Q: The target is the cell filamentation protein Fic from Hyphomicrobiales, paired with an 89-residue minibinder.

Target: MSDERHSQADPVELIRDPEKKARREAENGVRQFNSALQIIRDHIPNHDGAFRLRQAAILKLHREALDGIHPLAGTYRNSRVFIGKSNHLPPSFLEVPDHVADVCDYVNRNWNEKNAVHLAAYVLWRLNWIHPFADGNGRTARIVSYVILNIKLNSLLPGAPTIPDQIAADKAPYYSALEKADEAWRFEKVDLSAMEAMLERMLAEQLLRATEEAAI

Starting binder: SKLTYIELAKKILKLIKYNLKVPLKEADDMIAEAEKEYKETGSEDVKELVKELKQKRKDFKEKLENTKPLVKYVLKEFKENEKERKGNN

Computed backbone of the complex, before any changes:
């Protein structure tokens, strides 16, 4: 108990210097974003709805974020995790692969039945709820959600700050939206109304900035 | 915070419509003035300015024209989402 944070089972960080780690995380963030853009470019225009969300894409994007930082980059967690300042307890690591498969199945099954904001909100919520990785869950959930949004809207979205950047800059409405979805899920209900409203506003803000940047 | 996402999307379409008319015309006027100065002076600096202004105008127009159909589609989806939420109570 007194040493639970230092148990031999804890993942070993590959960089201990905080400044070097932060620099590598920034470098990895650029690589992850460029990987995400390439995935989007490879799938737009999305003729006939051929795109399928696969676990391999989620794992690849996680690897980009954590490569050289965490030994489980691109690999699901093999231990219990806790989410700070949340009452939600993520599922057992033994269930993570099945839960992530269910996320992919939901997106793929509903691709033609649900709009872009719904699918992006679902992925963003469910990946956070599952918490599949030892580290990098937020970054990965945000970028996977953004990939889905862009592909379903059949466009490489212009404008900055992007939705992932807007969430990172002010997480309060994002955490509130996650809590609302978690609460509904306790009754086996999918309620993404708050997450969808947040994403709609952030999408509109991103596009507004694109229009203002075009002005001379 | 004050505008709904639908109102914001409509504002974006109005801004695109405005920018395709007034600022684009102002860019054309700037280019015409620079071209006249080049004719009068033969300055290589002015020639390069004309080239740069023409490229900026082209990029500006293309960005607005590519963004407009995207915003129209997004506005349609925002309206459909609002209907579903109201219908679900």
């Amino acid at each position: 108990m007194s040493d639970e944070r230092h148990s031999q089972a804890d993942p070993v960080e590959l960089i201990r210097d905080p400044e070097k780690k932060a620099r590598r995380e920034a470098e990895n963030g650029v690589r992850q974003f460029n990987s995400a853009l390439q995935i989007i470019r490879d799938h737009i225009p999305n003729h006939d709805g051929a795109f399928r969300l696969r676990q391999a894409a989620i794992l690849k994007l996680h690897r980009e974020a954590l490569d050289g930082i965490h030994p489980l980059a691109g690999t699901y967690r093999n231990s219990r995790v806790f989410i700070g300042k949340s009452n939600h307890l993520p599922p057992s690591f033994l269930e993570v692969p099945d839960h992530v498969a269910d996320v992919c199945d939901y997106v793929n099954r509903n691709w033609n039945e649900k709009n872009a904001v719904h699918l992006a909100a679902y992925v963003l919520w469910r990946l956070n709820w599952i918490h599949p990785f030892a580290d990098g869950n937020g970054r990965t959930a945000r970028i996977v959600s953004y990939v889905i949004l862009n592909i379903k809207l059949n466009s490489l979205l212009p404008g900055a700050p992007t939705i992932p950047d807007q969430i990172a800059a002010d997480k309060a409405p994002y955490y509130s939206a996650l809590e609302k979805a978690d609460e509904a899920w306790r009754f086996e209900k999918v309620d993404l109304s708050a997450m969808e409203a947040m994403l709609e506003r952030m999408l509109a803000e991103q596009l507004l900035r694109a229009t203002e940047e075009a002005a001379i | 915070s004050k505008l709904t996402y639908i109102e914001l999307a409509k504002k974006i379409l109005k801004l695109i419509k405005y920018n395709l008319k007034v600022p684009l015309k102002e860019a054309d006027d700037m280019i015409a003035e620079a071209e006249k100065e080049y004719k009068e002076t033969g300055s290589e600096d002015v020639k390069e300015l004309v080239k740069e202004l023409k490229q900026k105008r082209k990029d500006f127009k293309e960005k607005l024209e590519n963004t407009k159909p995207l915003v129209k589609y997004v506005l349609k989806e925002f309206k459909e989402n609002e209907k579903e939420r109201k219908g679900n109570n």

Where do they meet?

A: Two binder helices lie against a largely helical site spanning target residues S193 to I216, with contributions from around N115 and L153 to P158. Residues numbered above 89 here are the target's; the rest are the binder's. All structures and binding effects are computed estimates, untested by experiment. Each variant is compared with its parent, the best design so far.

Q: What does I12->W do?

A: It is predicted to bind worse. I12, on helix 1, nestles against A204, L207 and L208, and with tryptophan the model cannot place the binder reliably. The large ring probably crowds this hydrophobic patch.

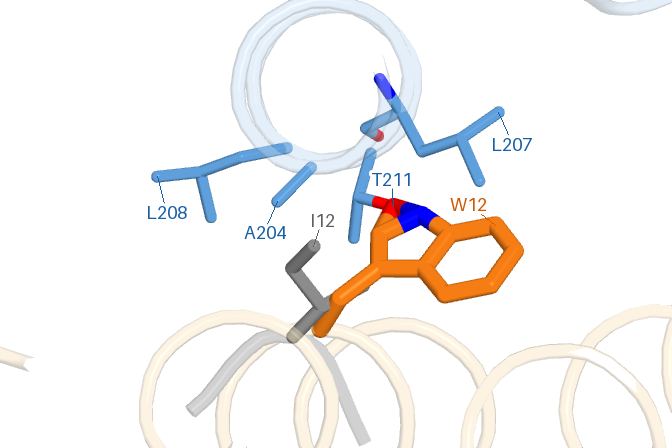
I12->W near A204, L207, L208 and T211, with the old side chain gray, the new one orange and target residues blue. The close-ups each come from a single predicted structure, whose polar contacts are dashed; only those that persist from model to model count as bonds in the text.

Q: And F78->L, on helix 2?

A: This variant is inferior by the score. F78 rests against E200, L203 and A204, while leucine leaves the binding arrangement uncertain. This parent may depend on the ring's broader surface.

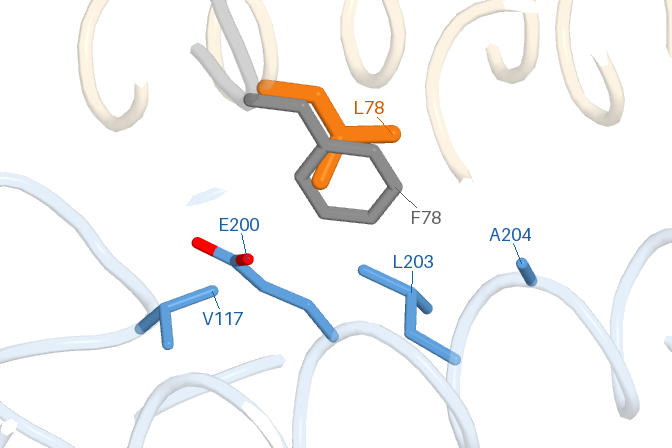
F78->L beside target E200, L203 and A204.

Q: What if E77->Q accompanies F78->L?

A: Binding is less likely, by the model. The parent's E77 touches N115 and hydrogen-bonds to the A116 backbone. No dependable complex emerges for the variant, and glutamine's own effect is unclear.

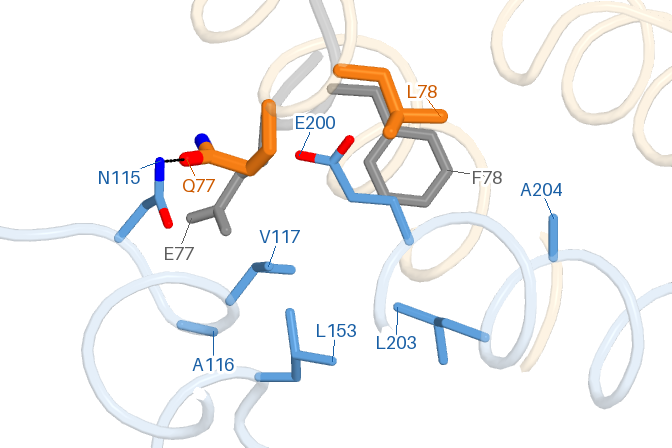
E77->Q and F78->L near target N115, A116, E200 and L203.

Q: How about R85->K?

A: The prediction is worse binding. R85, late in helix 2, meets S193 and forms salt bridges with E196 and E200. Lysine keeps the charge but yields no reliable placement, suggesting that arginine's reach and broad charged tip matter.

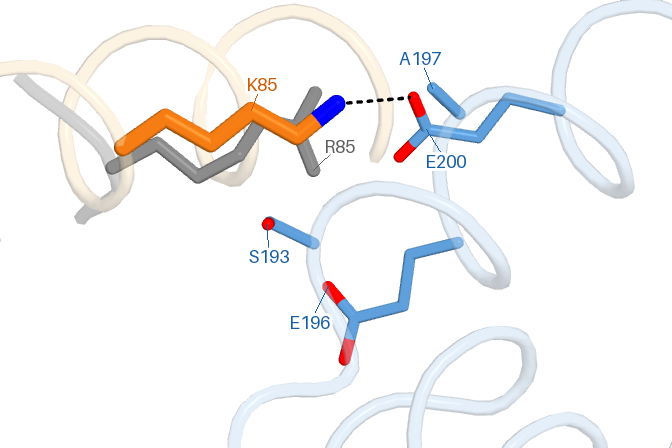
R85->K beside target S193, E196 and E200.

Q: What happens with K63->F?

A: It is predicted to bind far better and becomes the parent. On helix 2, K63 contacts A210 and A214 and forms a salt bridge with E213. Phenylalanine gives up that bridge, keeps both alanines and adds P158 and T211. Covering this mostly nonpolar patch apparently outweighs the charge pair.

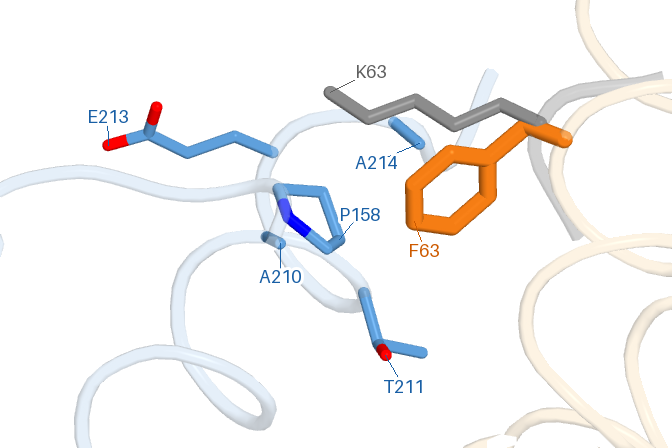
K63->F among target P158, A210, T211, E213 and A214.

Q: And E77->K?

A: By the score, it is inferior. Glutamate's contact with N115 and hydrogen bond to A116 disappear, and lysine finds no lasting partner. Its positive tip may be poorly suited to this spot.

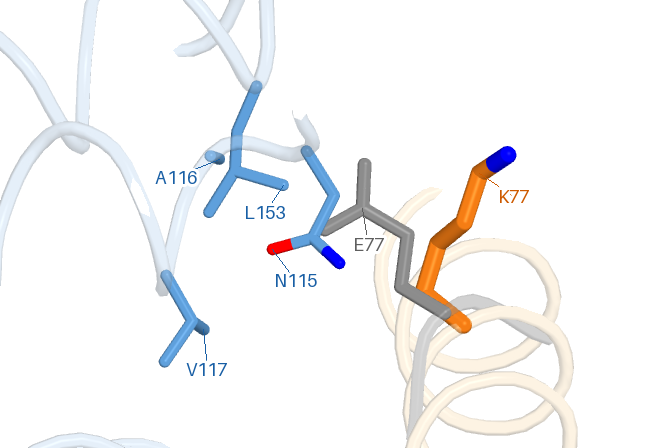
E77->K near target N115, A116 and V117.

Q: What about L70->Q?

A: It is far less likely to bind, by the model. L70, on helix 2, lies against loop residues S155 and L157, and with glutamine the binder's position becomes uncertain. Burying a polar amide there is probably costly.

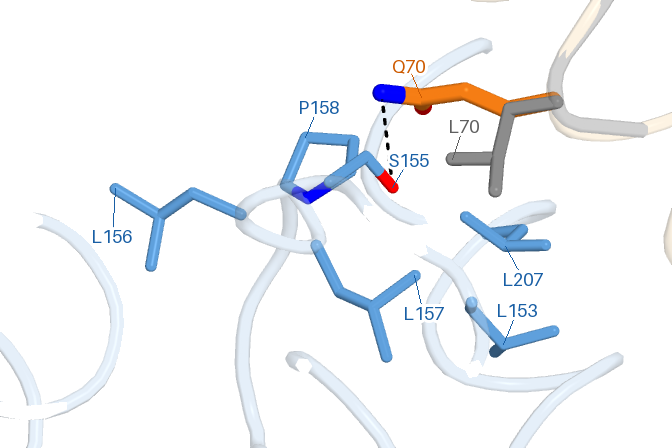
L70->Q near target S155, L157 and L207.

Q: How does R85->E fare?

A: Predicted binding is far worse. The S193 contact and the bridges to E196 and E200 vanish, with nothing stable replacing them. Those acidic residues likely repel glutamate.

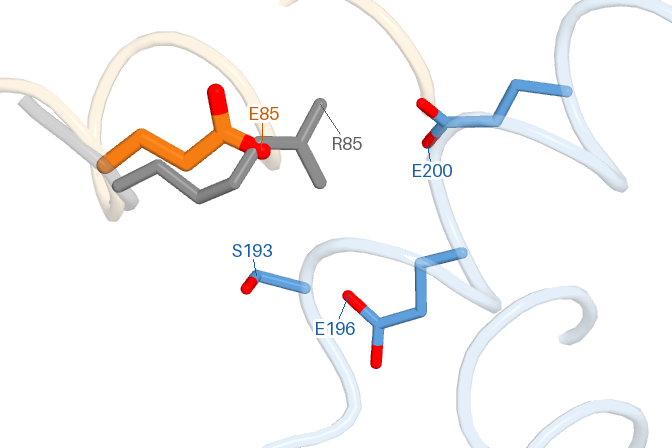
R85->E beside target S193, E196 and E200.

Q: What does N19->K do on helix 1?

A: It is far superior by the score and is carried forward. N19 only grazes A215, whereas lysine hydrogen-bonds to the backbone of T211, E212 and A214. It plausibly caps the end of the target helix, where exposed carbonyls welcome a positive charge. Elsewhere, Y5 gains contact with R201, I12 with T211 and L15 with E212, while F63 loses T211 and E77 loses its bond to A116.

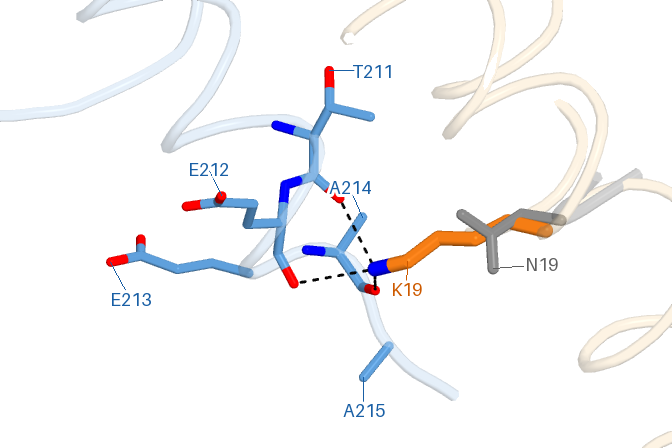
N19->K near target T211, E212, A214 and A215.

Q: And R85->D?

A: The model makes binding far less likely. Aspartate holds none of arginine's contacts with S193, E196 and E200, probably because it is both short and negative.

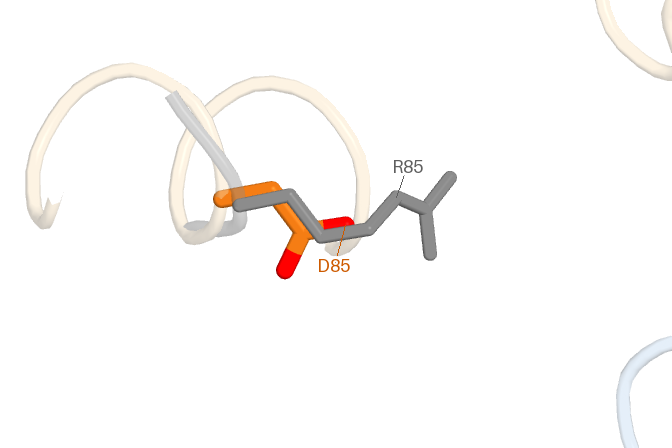
R85->D, with the old binder laid onto the new pose and no target residue close enough to draw.

Q: What about A27->I with F63->M?

A: The pair is predicted to bind worse. Position 27, on helix 1, still touches I216, and methionine retains P158, A210 and A214. These contacts do not explain the decline, and neither edit can be singled out.

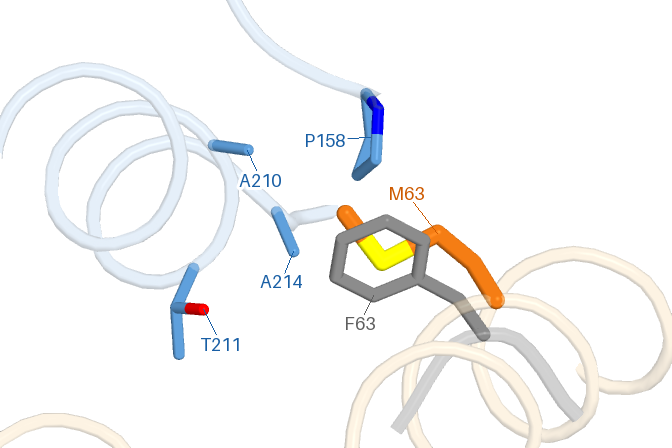
F63->M among target P158, A210 and A214.

Q: And F63->V with F78->R?

A: That variant is far inferior by the score. In the parent, F63 covers P158, A210 and A214, and F78 meets E200 and L203; the variant has no trustworthy placement. Valine may fall short, arginine may bring charge too near L203, or both.

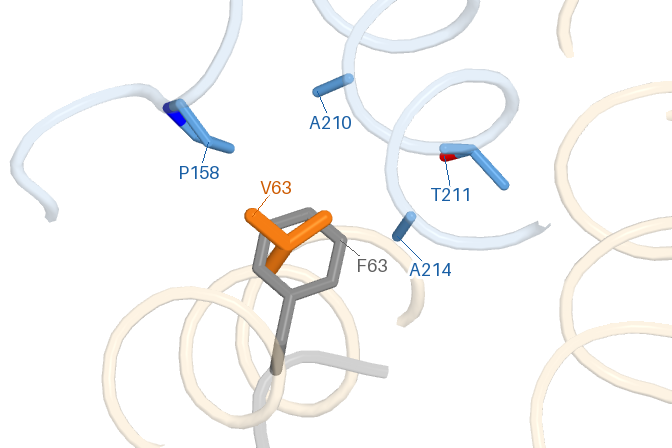
F63->V among target P158, A210 and A214.

Q: What comes of F60->Y?

A: Predicted binding is about the same, so the parent stays. Either ring on helix 2 lies against A214, A215 and I216, suggesting that the hydroxyl fits but adds little. Elsewhere, L70 loses contact with L207.

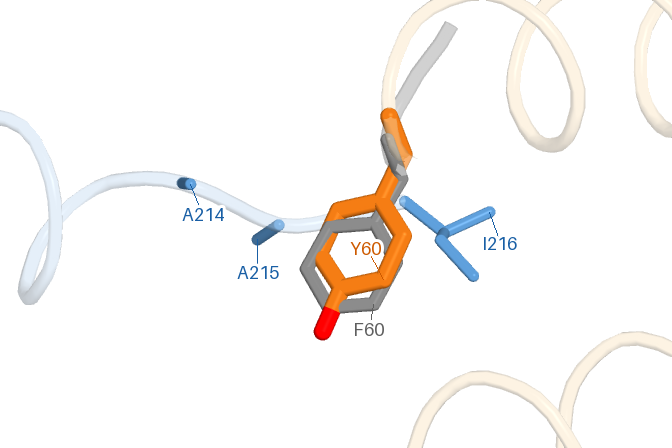
F60->Y beside target A214, A215 and I216.

Q: How does R85->K fare in this parent?

A: It is predicted to bind far worse. Arginine's bridges to E196 and E200 are lost, and lysine merely brushes S193 and E200. Positive charge alone again seems insufficient.

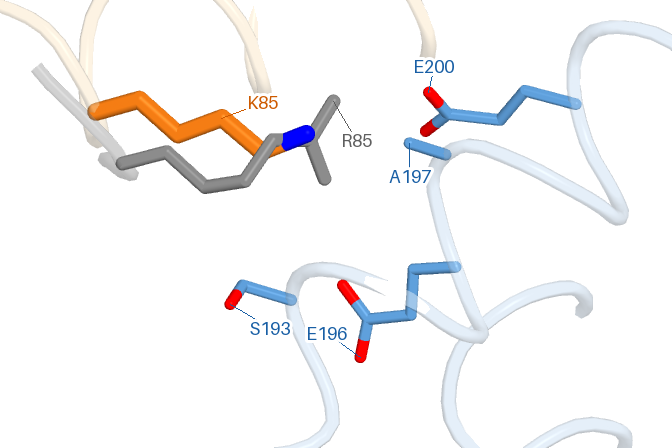
R85->K near target S193, E196 and E200.

Q: What about Y5->A with E77->M?

A: This variant is more likely to bind, by the model, and both edits are kept. On helix 1, alanine retains tyrosine's contact with E200 but drops R201. Methionine keeps N115 and adds V117, while R85 gains A197. A nonpolar side chain may suit V117, but neither edit is tested alone, so the credit cannot be assigned.

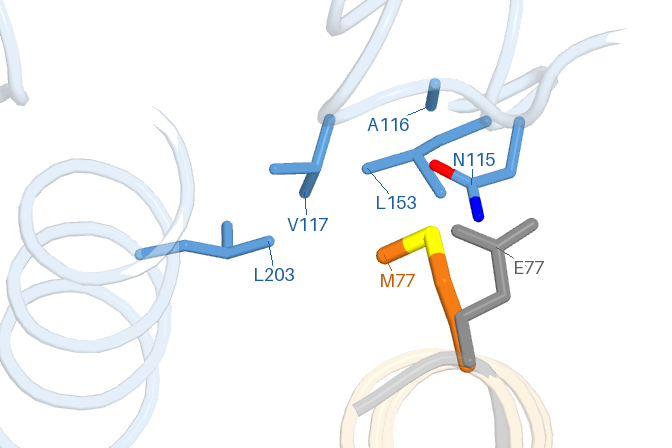
E77->M near target N115, A116 and V117.

Q: And F63->L?

A: By the score, it is far inferior. Phenylalanine covers P158, A210 and A214, while leucine only skims P158 and A214. K19 also loses its backbone hydrogen bonds, as I16 meets T211 and L20 and P23 meet A215. The ring may help seat the binder so that K19 can reach its partners.

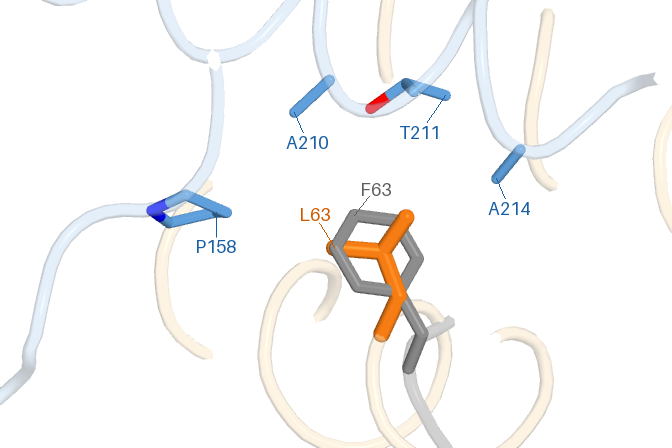
F63->L among target P158, A210 and A214.

Q: What does F78->L do in this parent?

A: It is about as likely to bind, by the model, and F78 stays. Leucine keeps E200 but loses L203 and A204, while L70 loses L207 and R85 loses A197. The same edit is unfavorable in the starting design, so the edits kept since then may make this ring less necessary.

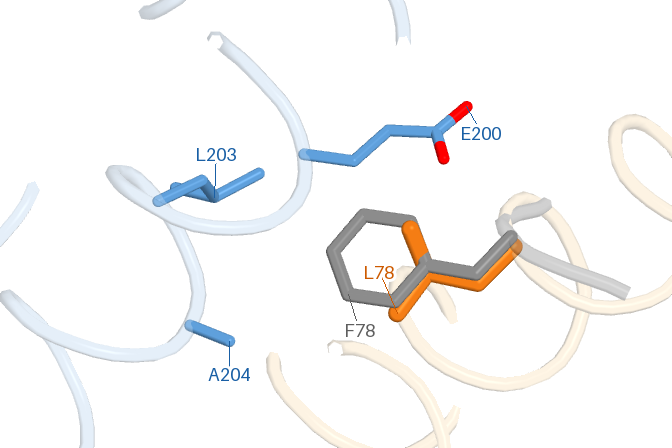
F78->L beside target E200, L203 and A204.

Q: Which design is best overall?

A: The one carrying Y5->A, N19->K, K63->F and E77->M. It is predicted to bind far better than the start, with a confidently modeled interface.

Final binder: SKLTAIELAKKILKLIKYKLKVPLKEADDMIAEAEKEYKETGSEDVKELVKELKQKRKDFKEFLENTKPLVKYVLKMFKENEKERKGNN

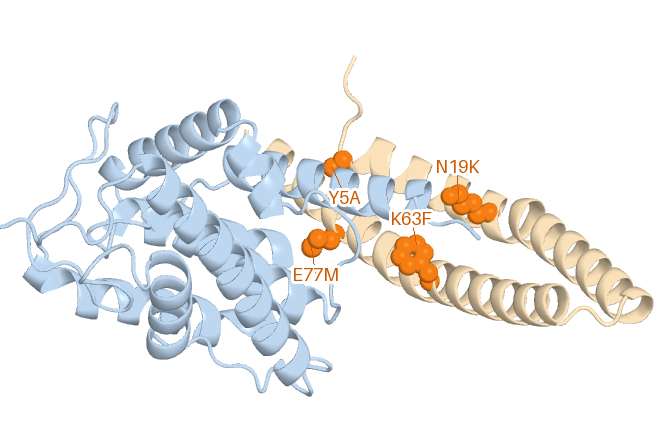
The final complex, with the target pale blue, the binder pale orange and side chains that differ from the start as orange spheres.

Q: What does this target want from a binder?

A: The predictions favor phenylalanine at 63 against P158, A210 and A214, lysine at 19 to bond with the backbone around T211 to A214, and arginine at 85 facing the acidic patch at E200. They also favor aliphatic I12 and L70, and A5 with M77 as a pair. Position 60 accepts phenylalanine or tyrosine, while 78 tolerates leucine in the final design but not in the starting one. They argue against tryptophan at 12, glutamine at 70, lysine at 77, leucine or lysine at 63, and lysine or an acidic residue at 85.